# Designing a minibinder for a Prevotellaceae AraC family regulator

The binder covers a mostly helical surface of an AraC family transcriptional regulator from Prevotellaceae, where charged and hydrophobic side chains lie close together. The binder itself has 65 residues and three helices. Every complex described here is a computed model, and every outcome is a prediction rather than a measurement.

Target sequence: MGLDSEKIDKIESLLDKWCENGGYRDSTVNMPMLSAKLRIPRPELSCYFENYLKSSFRIWLSDIRFKEAQRMLLEECRYSNDTISTECGFSSHAHLYKIFKAKTGYTPGKWRDSVRKKR

Starting binder: MESARERLRSLQRELRRYLARGDRAGAEAVLAEIREIMAEELERGPPPFLFIIFERMYRQFQASQ

Backbone model:
């Protein structure tokens, strides 16, 4: 089960638009829902993640949400952690904290402080 | 304006084509332009998905050395 370059480009274009439209904000999204929404056959979407991104859907989605949360934490307007959780699609405040601890070793607030301190 | 995002997608397609042909000079030129757009033309930095694609393609380019 392989994908030619045209199909890869189309899948990537659809995923890009999905992210631009905030698809990751839906805390309940899963692979079947994504496949149906983008009209990409489930085997092709799975192949894309496994062989081209080399990441599971769940890990990829966590990375997307994590990067968006980092951007929001550095905004001058200082969003609350509750707002960041909702806008990035985390299921809870605790989920946001768990992801930040796993990826950085810090809580969200402590991570923000460490980044600003190094500047 | 909206063209920075579209230009980035277009350049990523060009990069894929250069890599498929083994055209390293073309690939290097395109990578430099992508990096410039990501650093200078996107107000909030690169969109998360485009950043993930760029990292994958850059890794592929380095492995082709």
């Amino acid at each position: 089960m392989g994908l030619d370059s045209e199909k890869i480009d189309k899948i990537e274009s659809l995923l890009d638009k999905w992210c631009e439209n905030g698809g990751y904000r839906d805390s309940t999204v899963n692979m079947p829902m994504l496949s149906a929404k983008l009209r990409i056959p489930r085997p092709e979407l799975s192949c894309y993640f496994e062989n081209y991104l080399k990441s599971s859907f769940r890990i990829w989605l966590s990375d997307i949400r994590f990067k968006e949360a980092q951007r929001m934490l550095l905004e001058e307007c200082r969003y609350s952690n509750d707002t960041i959780s909702t806008e990035c699609g985390f299921s809870s405040h605790a989920h946001l904290y768990k992801i930040f601890k796993a990826k950085t070793g810090y809580t969200p607030g402590k991570w923000r402080d460490s980044v600003r301190k190094k500047r | 304006m909206e063209s920075a995002r579209e230009r980035l997608r277009s350049l990523q397609r060009e990069l894929r084509r250069y890599l498929a042909r083994g055209d390293r000079a073309g690939a290097e030129a395109v990578l430099a332009e992508i990096r410039e757009i990501m650093a200078e033309e996107l107000e909030r930095g690169p969109p998360p998905f485009l950043f993930i694609i760029f990292e994958r393609m850059y890794r592929q380019f380095q492995a082709s050395q």

All changes are made in the binder. Each trial modifies the reference, the best design so far, and is compared with it.

## 1. What does Arg5 to Glu do?

Prediction: Predicted affinity is essentially unchanged, and the starting design stays the reference. In the first helix, Arg5 forms salt bridges with target Asp16 and Glu20, whereas Glu puts a like charge near Glu20. Binder Arg9 picks up a bridge to Glu20, which may compensate.

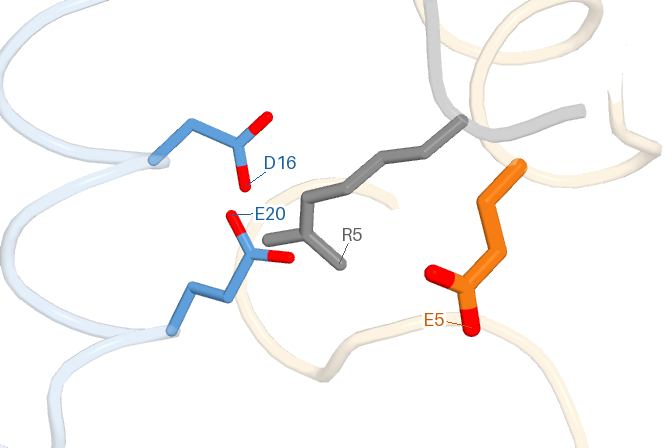
Arg5 to Glu beside target Asp16 and Glu20, with the old side chain gray, the new one orange and target residues blue. Each close-up shows one of several predicted models, with close polar atoms joined by dashes; only those that persist from model to model count as bonds in the text.

## 2. How does Arg9 to Tyr fare?

Prediction: It underperforms in silico and is dropped. Arg9, in the first helix, makes a salt bridge and a backbone hydrogen bond with target Asp9 and rests against target Glu12. The variant cannot be placed reliably, plausibly because neutral Tyr suits this acidic patch less well.

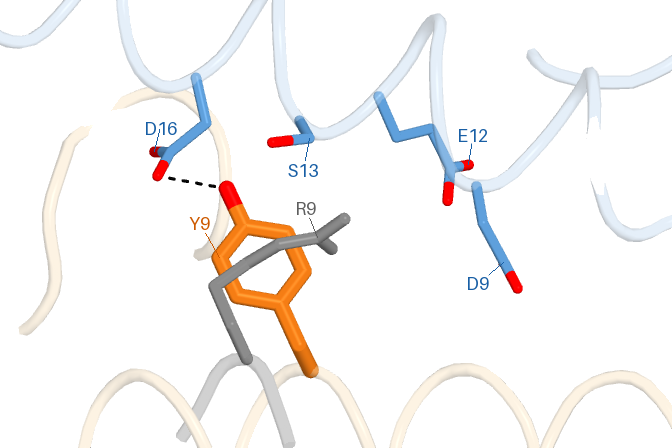
Arg9 to Tyr near target Asp9, Glu12, Ser13 and Asp16.

## 3. What follows from Gly45 to Trp and Pro47 to Glu?

Prediction: The calculation disfavors the pair, so the reference stands. Both original loop residues only graze target Arg71, and the variant's position is uncertain. Those contacts explain little, though replacing Gly and Pro could alter the turn into the third helix.

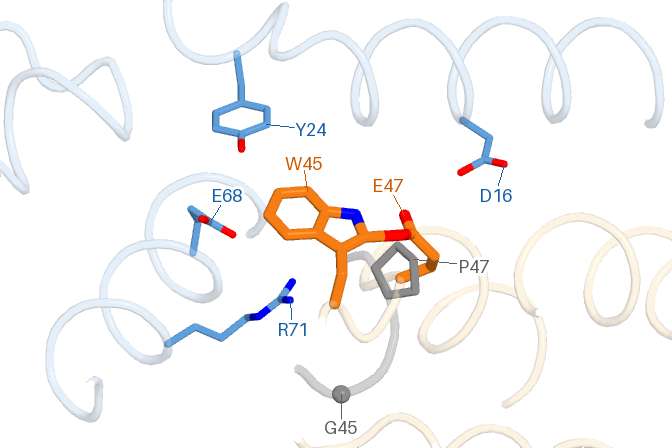
Gly45 to Trp and Pro47 to Glu, overlaid on the earlier pose near target Glu68 and Arg71.

## 4. What about Pro46 to His with Phe49 to Ile?

Prediction: Predicted affinity decreases, and neither change is kept. Loop residue Pro46 merely brushes target Arg71, but Phe49, in the third helix, nestles among target Glu12, Leu15, Asp16, Cys19 and Trp60. No dependable complex emerges. Ile may fill that pocket poorly, although its effect is not isolated.

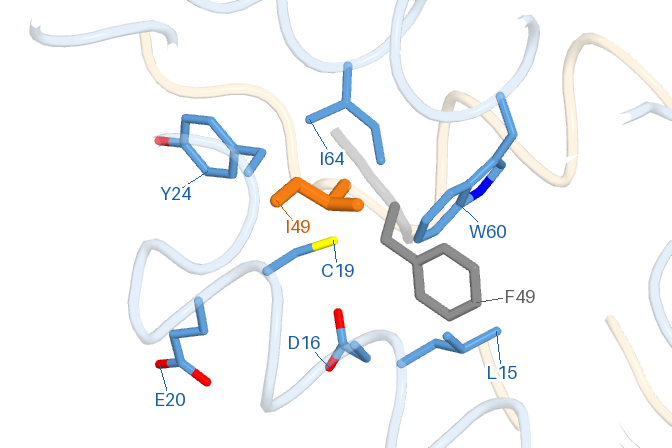
Phe49 to Ile among target Leu15, Asp16, Cys19 and Trp60.

## 5. What is the effect of Met57 to Tyr?

Prediction: The calculation rates it about level with the reference, which remains. Met57, in the third helix, has no consistent target partner, while Tyr hydrogen-bonds to target Glu12. The new bond may only repay the cost of displacing water from these polar groups.

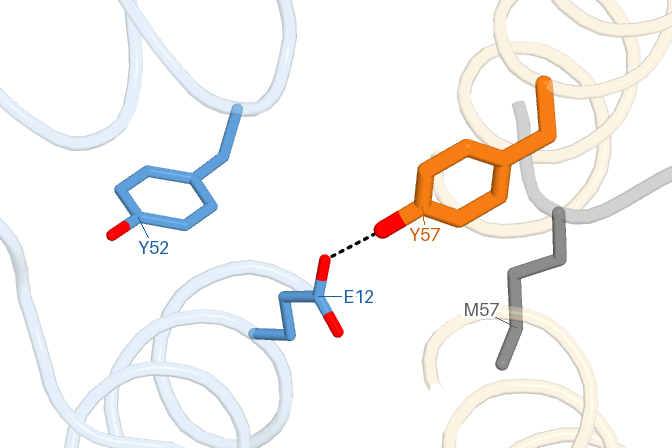
Met57 to Tyr near target Glu12 and Tyr52.

## 6. How do Arg44 to His and Pro46 to Asp compare?

Prediction: Together they underperform in silico and are discarded. Arg44 ends the second helix and makes a backbone hydrogen bond with target Arg71, which Pro46 skims. The variant's placement is unreliable. Losing positive charge and adding negative charge near target Glu68 and Glu75 could be responsible.

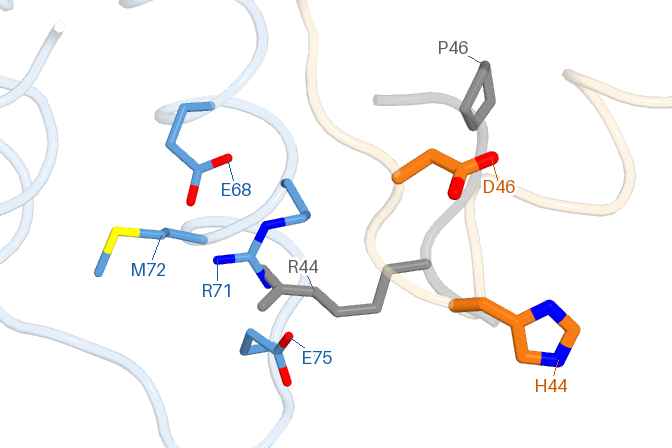
Arg44 to His and Pro46 to Asp near target Glu68, Arg71 and Glu75.

## 7. What comes of Arg16 to Tyr and Arg44 to Tyr?

Prediction: This pair is disfavored by the calculation and set aside. Arg16, in the first helix, lies against target Ile8 and forms a salt bridge with target Glu12, while Arg44's backbone meets target Arg71. The model finds no convincing arrangement, perhaps because two positive charges facing acidic regions are gone.

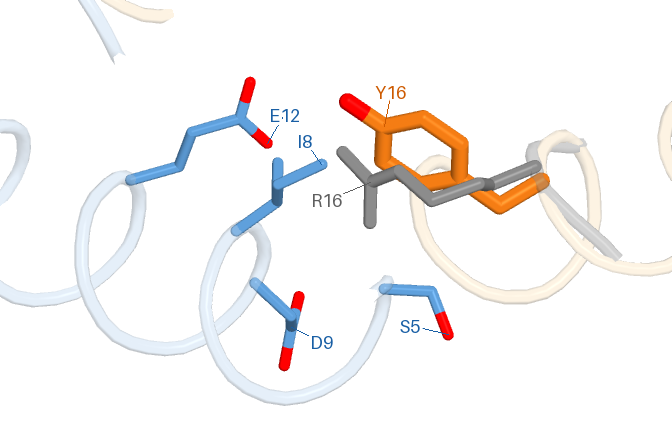
Arg16 to Tyr, overlaid on the earlier pose beside target Ser5, Ile8, Asp9 and Glu12.

## 8. What do Pro46 to Val and Ile52 to Val do?

Prediction: Predicted affinity increases, and this variant becomes the reference. Val46 has no lasting target contact. In the third helix, Val52 keeps Ile's packing against target Ile64 and also meets Asp63. A smaller side chain may let the helix sit closer, or removing Pro may relax the loop.

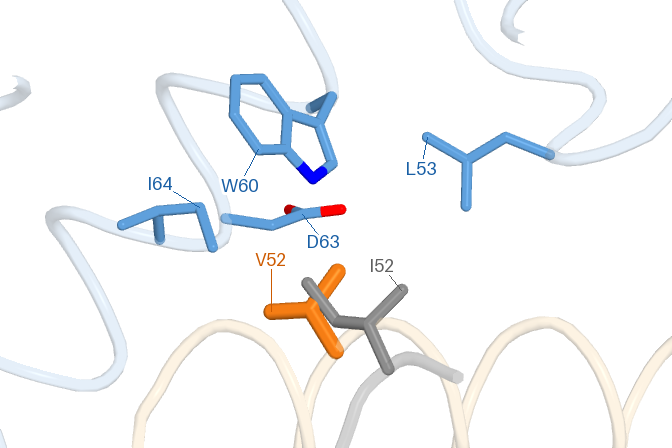
Ile52 to Val near target Leu53, Trp60, Asp63 and Ile64.

## 9. How do Arg9 to Leu and Phe51 to Glu fare?

Prediction: They underperform by a wide margin in silico and are dropped. Arg9 now only grazes target Ser13 and Asp16, while Phe51, in the third helix, lies against target Lys67. The variant has no trustworthy placement. Glu could in principle pair with Lys67, but lost aromatic packing or lost charge at position 9 may matter more.

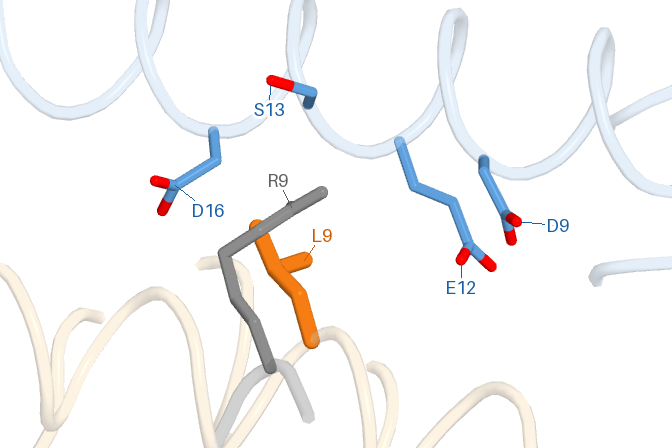
Arg9 to Leu near target Asp9, Glu12, Ser13 and Asp16.

## 10. What follows from Gln12 to Glu and Pro48 to Val?

Prediction: Predicted affinity increases sharply, making this the new reference. Early in the third helix, Val48 retains Pro's packing against target Ile64 and Lys67 and adds Glu68. In the first helix, Gln12 had no stable partner; Glu hydrogen-bonds to target Tyr52 despite the like charge of target Glu12 nearby.

Binder Arg16 also trades its salt bridge with target Glu12 for one with Asp9, and gains hydrogen bonds to target Ser5 and Tyr52. This polar network, the broader packing or both could explain the gain.

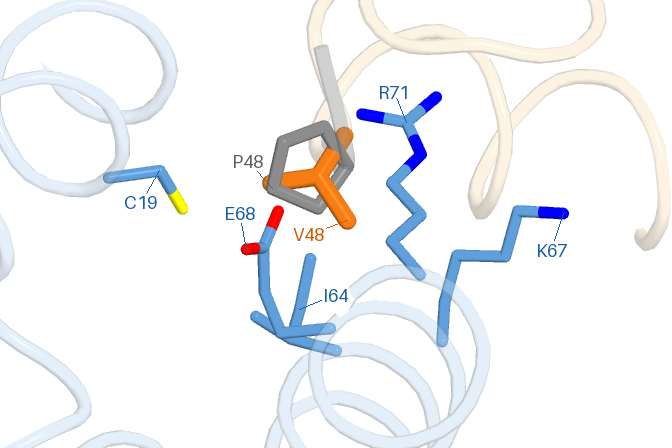
Pro48 to Val near target Ile64, Lys67, Glu68 and Arg71.

## 11. What does Arg44 to Tyr do alone?

Prediction: The calculation strongly disfavors it, and Arg44 stays. In this reference, Arg44 forms salt bridges with target Glu68 and Glu75. Tyr cannot supply that charge, and the modelled complex becomes uncertain, suggesting that the arginine helps anchor this end of the interface.

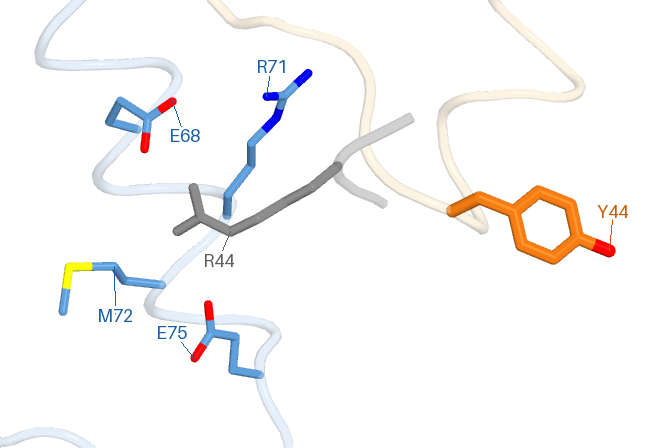
Arg44 to Tyr, overlaid on the earlier pose near target Glu68, Arg71 and Glu75.

## 12. What about Glu12 to Gln with Val48 to Asn?

Prediction: Predicted affinity decreases steeply, so neither is kept. Binder Gln12 hydrogen-bonds to target Glu12 instead of Tyr52, and binder Arg16 swings back to target Glu12, leaving Ser5, Asp9 and Tyr52. Polar Asn48 hydrogen-bonds to target Glu68 but loses Val's packing against Ile64. The replacement contacts apparently fail to cover the losses.

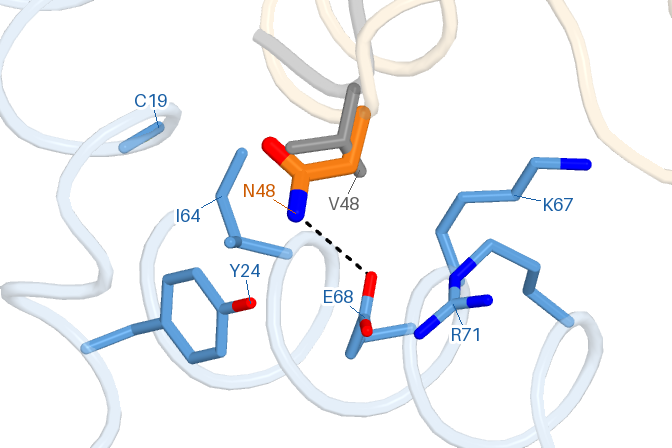
Val48 to Asn near target Ile64, Lys67 and Glu68.

## 13. How do Phe49 to Tyr and Leu50 to Lys compare?

Prediction: The pair substantially underperforms in silico and is discarded. Phe49 occupies the pocket by target Leu15 and Trp60, while neighboring Leu50 hardly reaches target Asp16. The variant cannot be positioned with confidence. Tyr's hydroxyl may be hard to bury, though Lys50 could also contribute.

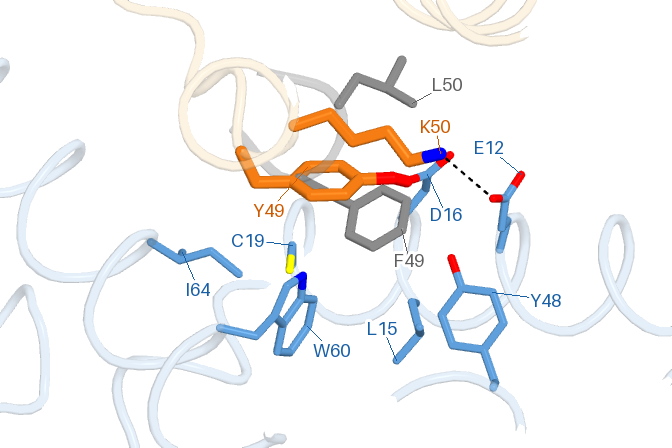
Phe49 to Tyr and Leu50 to Lys near target Leu15, Asp16, Cys19 and Trp60.

## 14. What is the effect of Arg16 to Lys?

Prediction: Predicted affinity decreases, and Arg16 is retained. Lys preserves the salt bridge to target Asp9 and the packing against Tyr52, but loses the hydrogen bonds to Ser5 and Tyr52 and the contact with Ile8. Charge alone seems insufficient, since arginine's broad guanidinium group can engage several partners at once.

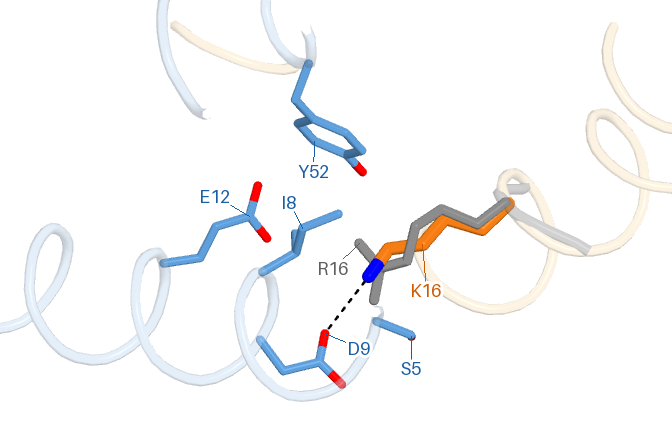
Arg16 to Lys among target Ser5, Ile8, Asp9 and Tyr52.

## 15. What comes of Glu43 to His and Arg56 to His?

Prediction: The variant roughly matches the reference in silico and does not replace it. In the second helix, His43 gives up Glu's links to target Arg71 and Arg119. In the third, Arg56's contacts with target Lys54, Ser55 and Asp63 shrink to a His hydrogen bond with Asp63. The contacts do not explain why this costs so little.

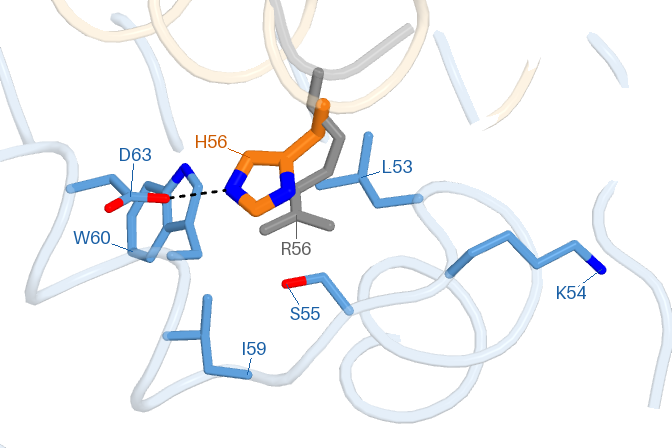
Arg56 to His near target Lys54, Ser55 and Asp63.

## 16. What do Arg44 to Thr and Met57 to Glu do?

Prediction: They are heavily disfavored by the calculation and dropped. Thr44 loses the salt bridges to target Glu68 and Glu75, and Glu57 loses the packing that Met now makes against target Tyr52. Binder Arg16's hydrogen bond to Tyr52 also disappears. The result fits a need for Arg44, without isolating it.

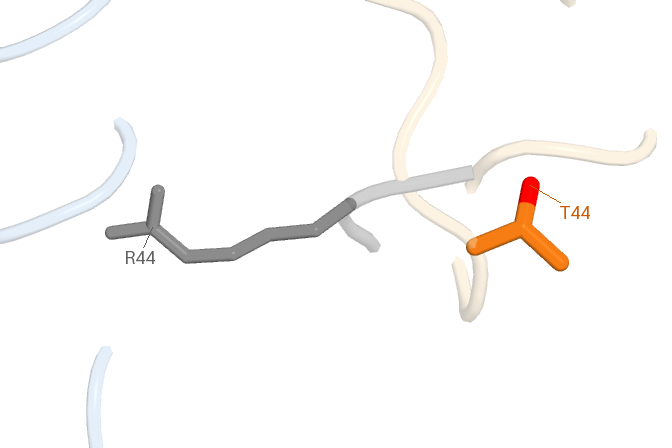
Arg44 to Thr, with the old binder overlaid on the new pose and no target residue close enough to draw.

## 17. How do Arg5 to His and Arg9 to Asn fare?

Prediction: A large decrease in predicted affinity leaves the reference in place. Both arginines form salt bridges with target Asp16, and Arg5 also reaches Glu20. Without them, the model gives no reliable fit. Replacing Arg5 alone was tolerated earlier, so losing Arg9, or both charges together, is the likelier cause.

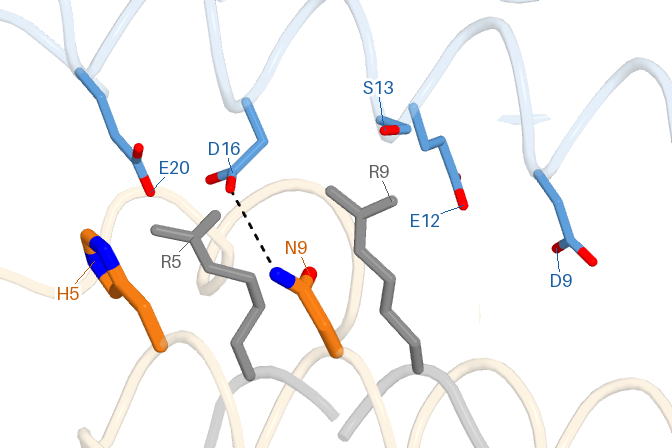
Arg5 to His and Arg9 to Asn near target Asp9, Asp16 and Glu20.

## 18. What follows from Val48 to Leu and Phe49 to Leu?

Prediction: The pair markedly underperforms in silico and is not kept. Leu48 retains Val's contacts and adds target Tyr24, while Leu49 stays in Phe's pocket but misses target Cys19. Binder Glu12 and Arg16 both lose their hydrogen bonds to target Tyr52. Altered packing may shift the binder enough to disrupt that network.

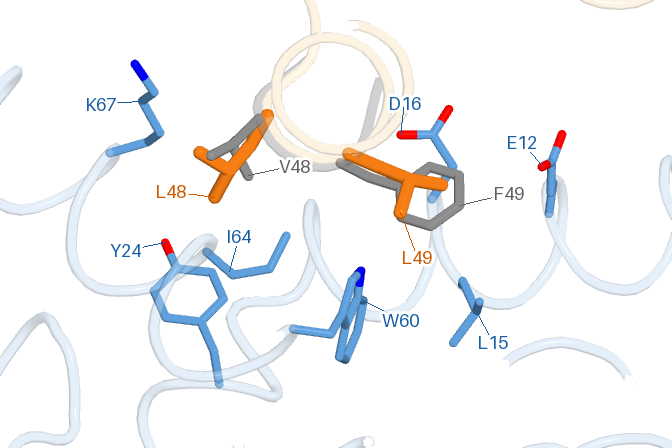
Val48 to Leu and Phe49 to Leu near target Leu15, Tyr24, Trp60 and Ile64.

## 19. What does Ile53 to Leu do?

Prediction: The calculation favors it, and it becomes the reference. In the third helix, Ile packs against target Leu53, whereas Leu only brushes target Glu12, Tyr48 and Leu53. Elsewhere, binder Glu41 gains salt bridges to target Lys67 and Arg71, and binder Leu42 meets Arg71, while a few contacts lapse, including binder Arg44's bridge to Glu75. The benefit may therefore come indirectly, from resettling the helices.

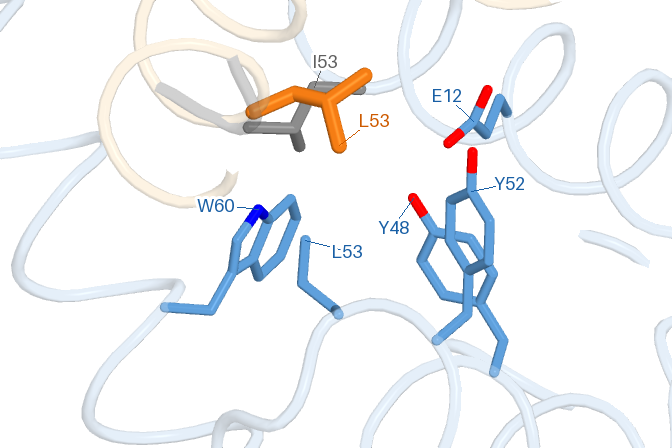
Ile53 to Leu near target Glu12, Tyr48, Tyr52 and Leu53.

## The resulting design

The best design comes from trial 19 and carries Gln12 to Glu, Pro46 to Val, Pro48 to Val, Ile52 to Val and Ile53 to Leu. It far outperforms the start in silico, and its interface is modelled with confidence.

Final binder: MESARERLRSLERELRRYLARGDRAGAEAVLAEIREIMAEELERGVPVFLFVLFERMYRQFQASQ

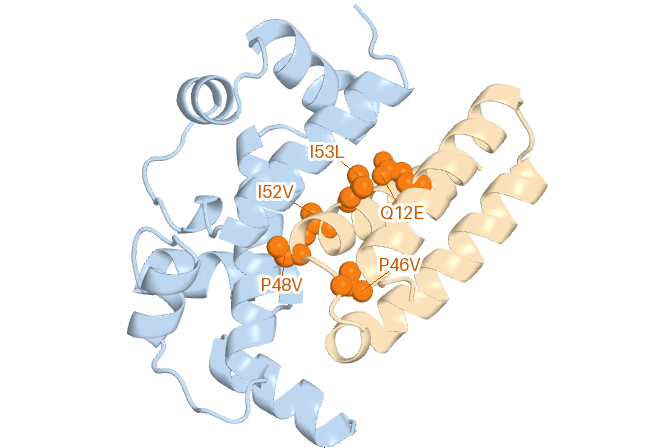
The final complex, with the target pale blue, the binder pale orange and side chains that differ from the start as orange spheres.

## What does this target want from a binder?

The predictions favor a hydrophobic third helix flanked by charged contacts. Binder Phe49 fills the pocket by target Leu15, Cys19 and Trp60, Val48 and Val52 cover target Ile64, and Phe51 lies against target Lys67. Leu is preferred to Ile at binder position 53. Every variant replacing Phe49, Phe51 or Val48 is disfavored, though each includes a second change.

On the polar side, the calculation favors binder Arg16 reaching target Ser5, Asp9 and Tyr52, with binder Glu12 also bonding to Tyr52. It favors keeping Arg9 near the target's acidic patch and Arg44 near target Glu68, although neither makes a steady contact in the final model. Binder positions 5, 43 and 56 appear more tolerant.

The predictions argue against stripping charge from binder positions 9 and 44, treating Lys as equivalent to Arg16, or trading central hydrophobic packing for polar side chains.